# Nanobody mutations against a DUF2007 domain-containing protein from Bacteroidota

Target sequence: MESHYTRIYTGSMVIVQFLTLKLEEIGITPVIKEQNESGLDPKIYGGHLLQEIHVHNDELDKAVPVIQKTLAEMEA

Starting nanobody (numbered sequentially, as is the target): QVQLQESGGGLVQAGGSLRLTCALSERLSDNWLMGWFRQPPGKEREFVASLLLKTGSTHYTDSVKGRFTISRDNAENTLYLQMNSLKTEDTAVYYCAAARVSVRRGLGGISYWGQGTQVTVSS

Predicted structure:
């Protein structure tokens, strides 16, 4: 069982959507997966809205630096 | 803990306009990303627009570009979404959201959401 995709970020839907926009600017269309647990209260923020950004292994060299730079610029 | 409250939703005819307002319980520093999301009937919550407080830069999903404008009142702890040329496809519950960005964690920052405001666009 192999994976051709690597998870490069996990976080709130708000941040994930922003990072997805940045990846799309460089021609990368990531795969977004929900990270939810069955049975969680619908009112629990974060738990139902956590998402994972996955990119194809061939795109890691381009994607990871963009994610790291974007996050650093947003916090700095 | 930041609390967000949306207002300004309602029933409007296609082609019309609405302005959504999101009131925040406190002033946010510049390391926050704010946004609007919507949940159409029977669908998952989807991204509409975001505003990065540090730079003032804005981003929009393709279906609303040129019609919707996200903005902020620097003095009032308020985020807006101006919605023009509304289409029936814009019918949804609209949510305001804010997240603090943290580089030090593999997980993203905690996000805060409002309760939502209904926008219904009739033909």
């Amino acid at each position: 069982m192999e994976s051709h995709y690597t998870r490069i970020y996990t976080g709130s839907m708000v941040i994930v959507q922003f990072l997805t926009l940045k990846l799309e600017e460089i021609g990368i269309t990531p795969v977004i997966k929900e990270q939810n647990e069955s049975g969680l209260d619908p009112k629990i923020y974060g738990g139902h809205l956590l998402q994972e950004i996955h990119v194809h292994n061939d795109e890691l060299d381009k994607a990871v630096p963009v994610i790291q730079k974007t996050l650093a610029e947003m916090e700095a | 803990q930041v609390q967000l409250q949306e207002s300004g939703g309602g029933l409007v005819q296609a082609g019309g306009s609405l302005r959504l307002t999101c009131a925040l319980s406190e002033r946010l520093s510049d390391n926050w990303l704010m946004g609007w999301f919507r949940q159409p009937p029977g669908k998952e919550r989807e991204f509409v627009a975001s505003l990065l407080l540090k730079t003032g830069s804005t981003h929009y999903t393709d279906s609303v570009k040129g019609r919707f404008t996200i903005s902020r009142d620097n003095a009032e702890n308020t985020l807006y979404l101006q919605m023009n040329s509304l289409k029936t496809e814009d019918t949804a519950v609209y949510y305001c959201a804010a997240a603090r960005v943290s580089v030090r964690r593999g997980l993203g920052g905690i996000s805060y959401w409002g309760q939502g405001t209904q926008v219904t666009v009739s033909s």

Every structure and outcome here reflects how a computational model sees the interface, and none comes from a lab measurement.

## Trial 1: L52P

Predicted engagement of the target by the L52P variant strengthens. Position 52 is in the binder's CDR2, where leucine rests against the target's M74. Proline keeps that contact and adds the target's F18, so it touches hydrophobic side chains from two helical stretches.

The neighbors adjust as well. The binder's L33 lets go of M74, while its K54 trades a hydrogen bond to the backbone of the target's E73 for packing against M74. My inference is that the compact ring fits well between F18 and M74, and its restricted backbone may also steady the loop. The L52P variant becomes the working design.

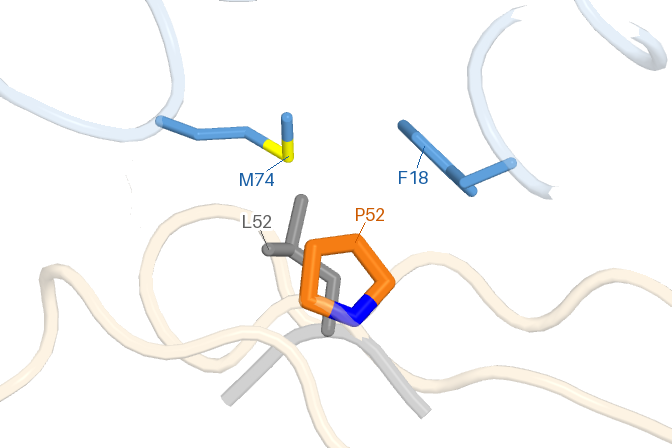
L52P beside the target's F18 and M74, with the old side chain in gray, the new one in orange and target residues in blue. These views use one predicted model apiece and draw its polar contacts as dashes; the text follows the consensus of the predictions, so the two can differ.

## Trial 2: P52I

Applied to the working design, P52I strongly disfavors binding in the prediction. Isoleucine touches the same target residues as proline, F18 and M74, and the one loss is over in CDR3, where the binder's V103 stops packing against the target's E75.

Those contacts hardly explain so large a drop. Leucine and isoleucine are both greasy and both trail proline, so hydrophobicity alone is unlikely to be what this position needs. Proline's shape or its hold on the backbone is the more plausible advantage, and P52 stays.

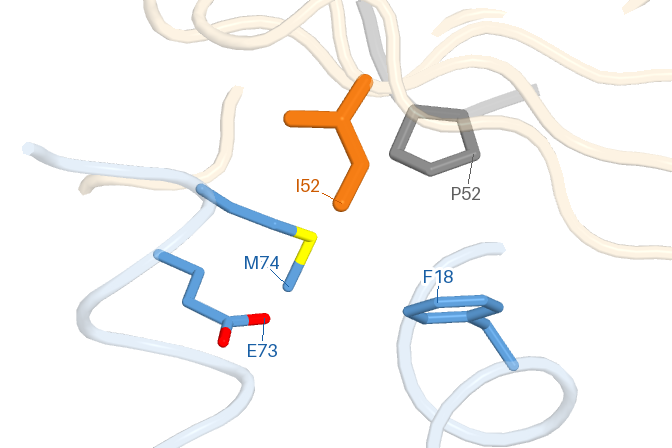
P52I with the target's F18, E73 and M74.

## Trial 3: R100L/V103R

For the CDR3 pair R100L/V103R, the modelled consequence is that binding improves. The binder's residue 100 only grazes the target's I15, whether it is arginine or leucine. At 103, valine packs against the target's L71, A72 and E75 and makes a backbone hydrogen bond to E75. Arginine keeps the L71 and A72 contacts and now engages E75 through a salt bridge.

Arginine suits such a spot because its aliphatic stem can lie along a helix while its charged tip reaches an acid. That makes V103R the more obvious explanation, but neither mutation is tried alone, so the credit belongs to the pair. Both join P52 in the working design.

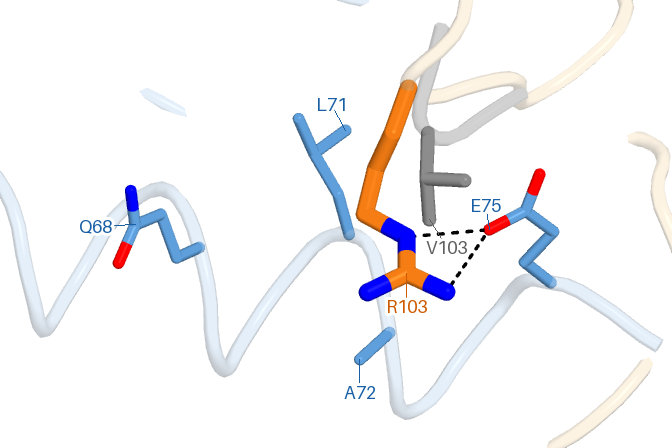
V103R with the target's Q68, L71, A72 and E75.

## Trial 4: S111Q

With S111Q, the predicted affinity of the binder for the target stays about where it was. The CDR3 serine only brushes the target's S12, V14 and I44, whereas glutamine settles against S12. Elsewhere, the binder's S50 picks up the target's F18, and the binder's H59 forms a hydrogen bond to the target's K22.

There seems to be room for a longer neutral, polar side chain here, but the added contacts bring no clear benefit. The working design keeps S111.

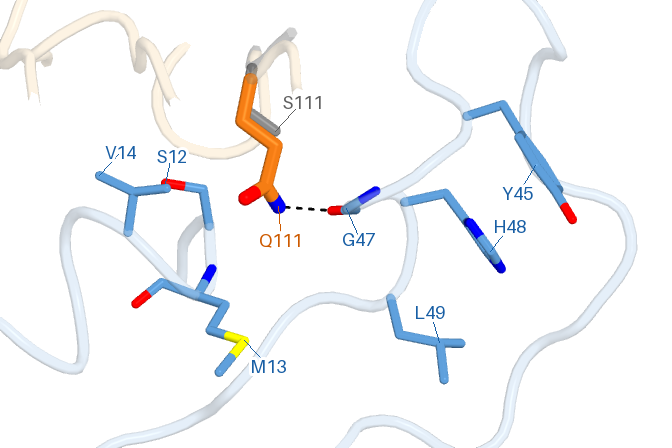
S111Q among target residues including S12, M13, V14 and H48.

## Trial 5: L33Y

Modelled engagement of the target by the L33Y variant drops sharply. In the working design, this CDR1 leucine sits against the target's V14, I15 and F18, a hydrophobic patch on one helix. With tyrosine, the model cannot place the binder with any confidence, so there are no new contacts to interpret.

A reasonable guess is that the patch needs a closely fitting aliphatic side chain, and that a larger, rigid ring with a hydroxyl cannot be accommodated. L33 is retained.

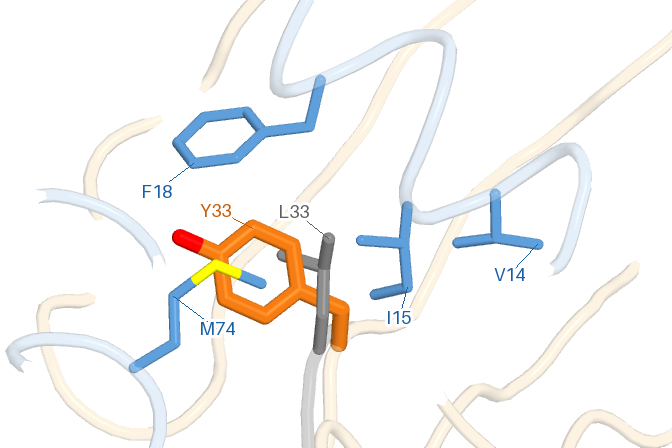
L33Y with the target's V14, I15, F18 and M74.

## Trial 6: Y112F

Applied to the working design, Y112F is predicted to be roughly neutral for binding. The tyrosine, at the end of the binder's CDR3, has no consistent contact with the target. Phenylalanine, which lacks only the hydroxyl, comes to rest against the target's I44.

A nonpolar ring on isoleucine is sensible chemistry, but this contact appears too peripheral to matter much. The mutation is not carried forward.

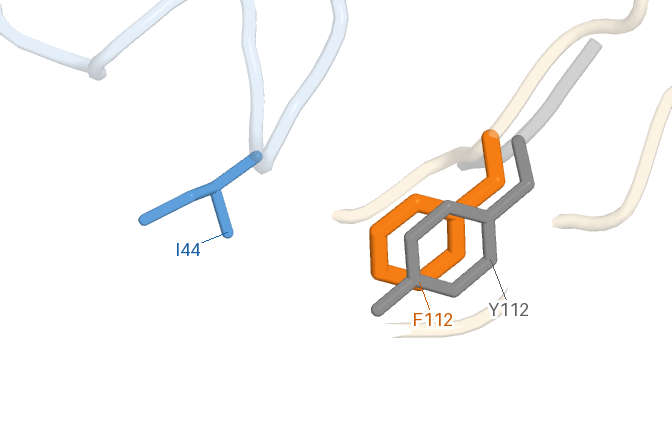
Y112F next to the target's I44.

## Trial 7: H59D

In the case of H59D, computed binding holds at about the same level. The CDR2 histidine lies against the target's F18. Aspartate gives up that contact and forms a salt bridge with the target's K22, but it also ends up close to the target's E25, which shares its negative charge.

The attraction may simply be offset by the repulsion and the lost packing. When adding a charge, it pays to check the residues around its intended partner too. H59 remains in the working design.

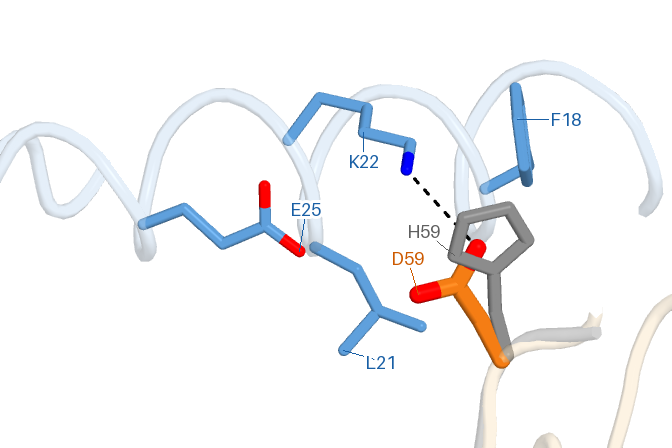
H59D with the target's F18, L21, K22 and E25.

## Trial 8: G109S/I110V

With G109S/I110V, the binder's expected affinity for the target is essentially unchanged. Both CDR3 residues start with only glancing contacts, G109 with the target's G11, S12, Y45 and L50, and I110 with its Y45. Serine still skims S12 and L50, while the shorter valine has no lasting contact.

These are small changes at lightly engaged positions, which probably explains why the pair is tolerated. Neither is kept.

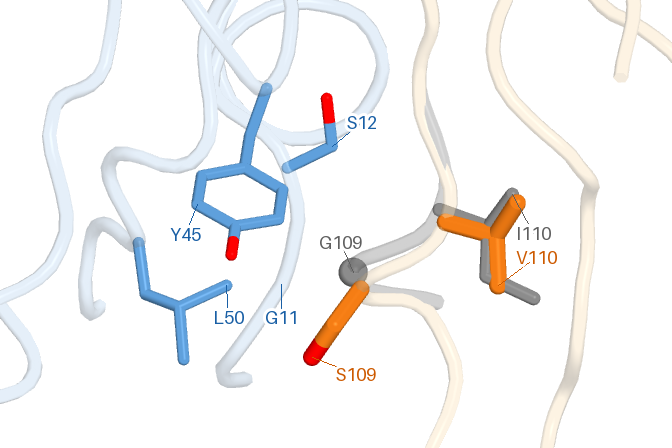
G109S/I110V with the target's G11, S12, Y45 and L50.

## Trial 9: G109R/S111Y

Engagement of the target by the G109R/S111Y variant is predicted to weaken greatly. Two small CDR3 residues that hardly touch the target become large ones that do: R109 leans on the target's L50, and Y111 on its S12 and H48. The binder's H59 also gains a hydrogen bond to the target's K22.

The contacts alone would not suggest a loss. Two bulky side chains may crowd the loop, or arginine may disfavor a backbone shape available to smaller residues. The blame cannot be divided between the mutations, and both are dropped.

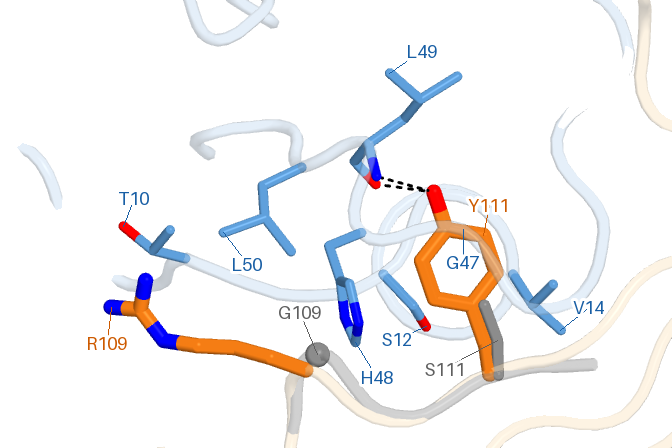
G109R/S111Y among target residues including S12, H48 and L50.

## Trial 10: S111D

Applied to the working design, S111D disfavors binding in the model. In place of serine's light touches, aspartate packs against the target's S12 and V14 and hydrogen bonds to S12 and to the backbone of M13 and V14. The binder's K54 also gains a hydrogen bond to the backbone of the target's E75.

This looks attractive, since a carboxylate is well suited to the exposed backbone NH groups at the start of a helix. However, a charged group must shed water to enter an interface, and these bonds may not repay that cost. S111 stays.

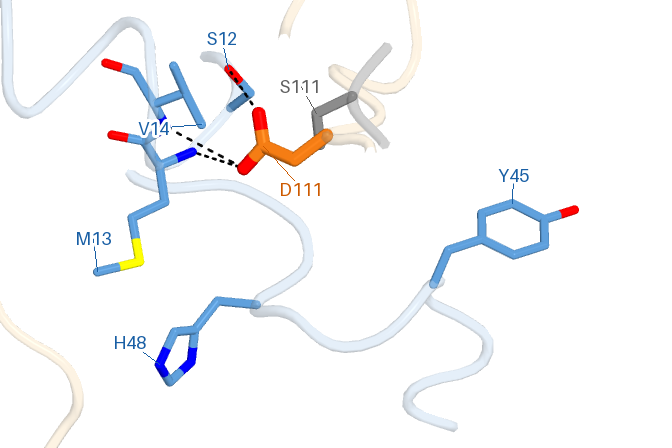
S111D with the target's S12, M13, V14, Y45 and H48.

## Trial 11: S111E

As for S111E, the prediction is that binding worsens. Glutamate packs against the target's S12 and hydrogen bonds to it, a firmer contact than serine makes, though without aspartate's bonds to the helix backbone.

The useful comparison is glutamine, which has nearly the same size and shape and is tolerated. With both acids doing worse, I infer that negative charge is the problem at 111, more than length. The working design again keeps serine.

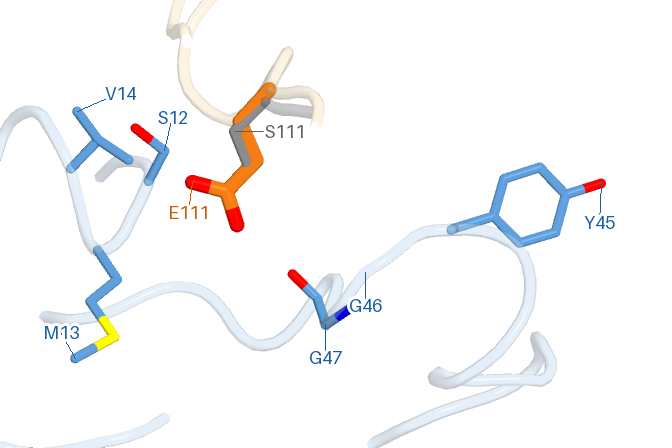
S111E among target residues including S12, M13, V14 and Y45.

## Trial 12: L100R/R103P

With L100R/R103P, the computed affinity of the binder for the target falls. Restoring arginine at 100 leaves the same faint contact with the target's I15. Proline at 103 has no stable contact, so the packing on the target's L71 and A72 and the salt bridge to its E75 all disappear. The binder's G108 also loses its backbone-to-backbone hydrogen bond with the target's S12, while the binder's H59 gains contact with the target's L21.

Losing R103's interactions is a plausible cause, and proline may also reshape CDR3, though the reversion at 100 could contribute. L100 and R103 are retained.

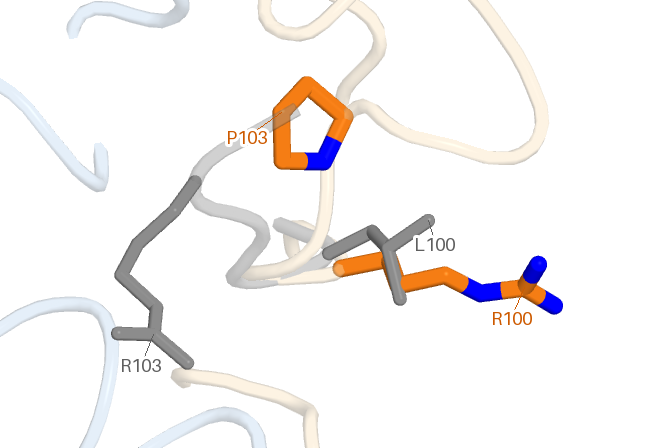
L100R/R103P with the previous binder overlaid on the new pose and no target residue near enough to draw.

## Trial 13: S102I/R103Y

Computed engagement of the target by the S102I/R103Y variant declines steeply. The binder's residue 102 stays marginal, with serine grazing the target's Y9 and E75 and isoleucine only E75. Tyrosine at 103 packs against the target's Q68 and L71 and makes a backbone hydrogen bond to E75, but the A72 contact and the salt bridge are gone.

Other binder residues shift too. V101 leaves the target's L71, G108 moves its backbone hydrogen bond from the target's S12 to Y9, and L33 regains the target's M74. This suggests that CDR3 sits differently. The result again fits a preference for arginine at 103, although I102 may share the blame. Neither mutation is adopted.

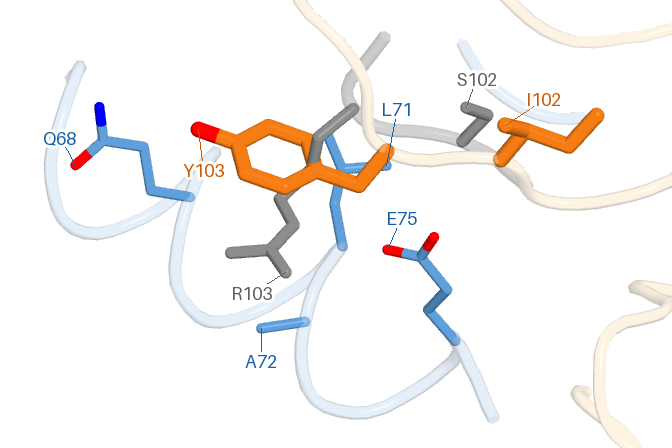
R103Y, from the S102I/R103Y pair, with the target's Q68, L71, A72 and E75.

## Trial 14: T58G

Applied to the working design, T58G is predicted to favor binding. Neither threonine nor glycine at this CDR2 position makes a consistent contact with the target, and the only change elsewhere is that the binder's V101 loses the target's L71.

The contacts do not explain the gain. Glycine allows backbone angles that threonine does not and might let CDR2 settle more comfortably, but that is speculation. T58G joins the working design.

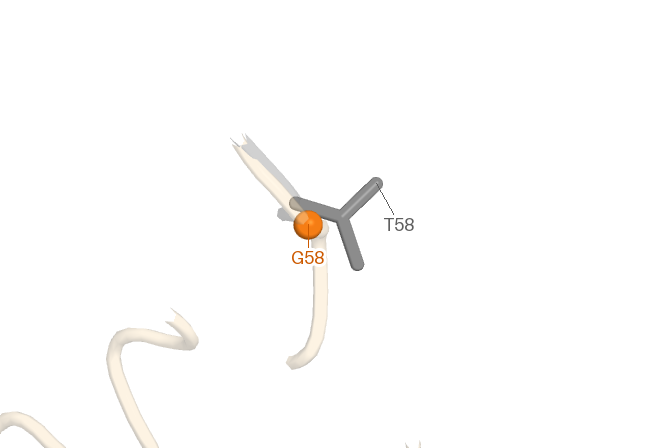
T58G, with no target residue close enough to be shown.

## Trial 15: N31W/R105L

For N31W/R105L, modelled binding worsens. In CDR1, asparagine touches the target's terminal E75 and A76, and tryptophan extends that contact to M74. In CDR3, leucine removes R105's like-charge approach to the target's R7 but makes no steady contact of its own.

Both changes sound helpful, yet the surrounding packing is rearranged. The binder's P52 and K54 both lose the target's M74, and L33 shifts from the target's I15 to M74. The binder's V101 picks up I15, and K54 hydrogen bonds to the backbone of the target's E73. The large indole may be displacing CDR2 from M74, but an effect of R105L cannot be excluded. The pair is not carried forward.

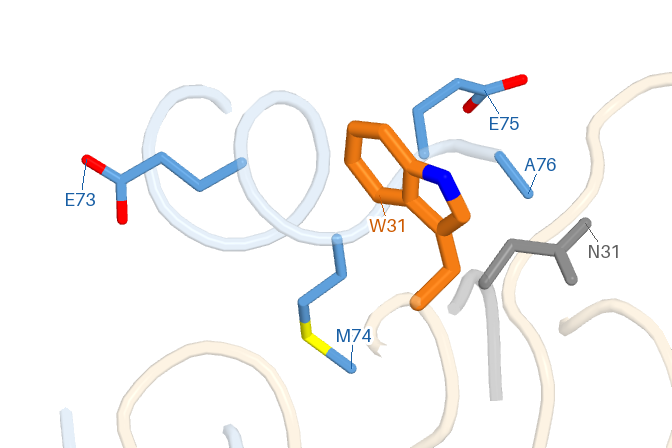
N31W with the target's E73, M74, E75 and A76.

## Trial 16: L33K

With L33K, the predicted affinity of the binder for the target falls sharply. Leucine's packing on the target's V14, I15 and F18 gives way to a complex with no reliable binding arrangement.

Lysine would bring a charge into a hydrophobic patch with no evident partner for it. Taken with the tyrosine result, this suggests that position 33 needs both the right shape and a nonpolar side chain. L33 stays.

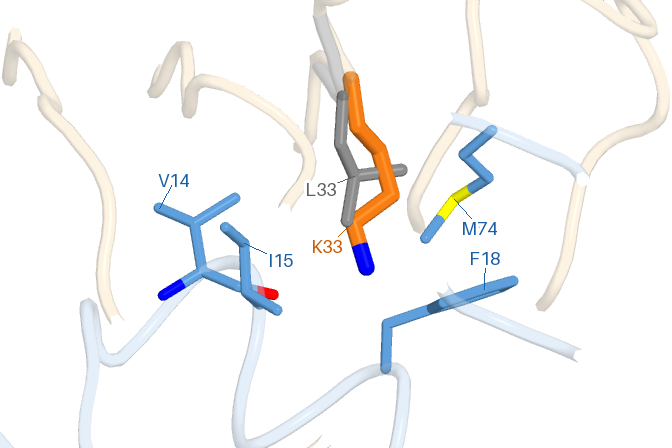
L33K overlaid on the earlier design's pose, with the target's V14, I15, F18 and M74.

## The resulting design

The best design overall is L52P/T58G/R100L/V103R. It is predicted to bind far better than the starting nanobody, although confidence in its modelled interface is only moderate.

Final sequence: QVQLQESGGGLVQAGGSLRLTCALSERLSDNWLMGWFRQPPGKEREFVASLPLKTGSGHYTDSVKGRFTISRDNAENTLYLQMNSLKTEDTAVYYCAAALVSRRRGLGGISYWGQGTQVTVSS

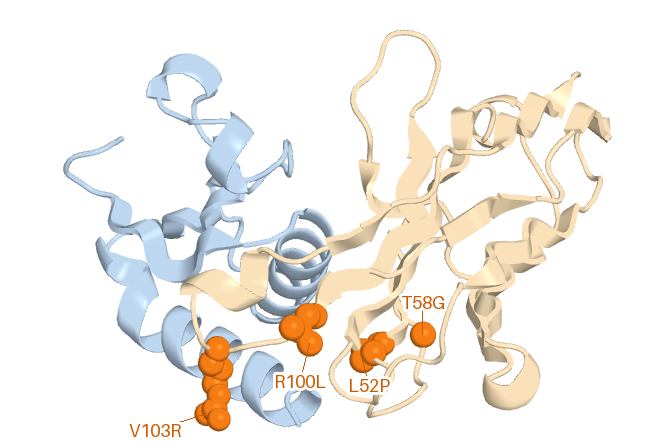
The whole final complex, with the target in pale blue, the binder in pale orange and side chains that differ from the start as orange spheres.

## What this target wants from a binder

The predictions favor nonpolar coverage of the target's helical face from M13 to L21. The binder's L33 and A99 meet V14 and I15, with L33 also reaching F18, while framework residues F37, R45, F47 and W113 together cover M13, V14, Q17 and L21. Those framework positions and A99 are untested, but leucine at 33 is strongly preferred over tyrosine or lysine.

Toward the target's C-terminus, the models favor a compact proline at binder position 52, bridging F18 and M74, with K54 and V101 also against M74. Arginine at 103 supplies both packing on L71 and A72 and a salt bridge to E75, though its support comes only from paired mutations, its introduction alongside L100 among them. Glycine is favored at 58 for reasons the contacts do not reveal.

Near the target's S12, the predictions favor keeping binder residue 109 small and 111 neutral and polar. They argue against an acid at 111, the bulky R109/Y111 pair, isoleucine at 52 and the W31/L105 pair. Several of those variants add contacts and still fare worse, so an extra contact is not by itself a reason to keep a mutation.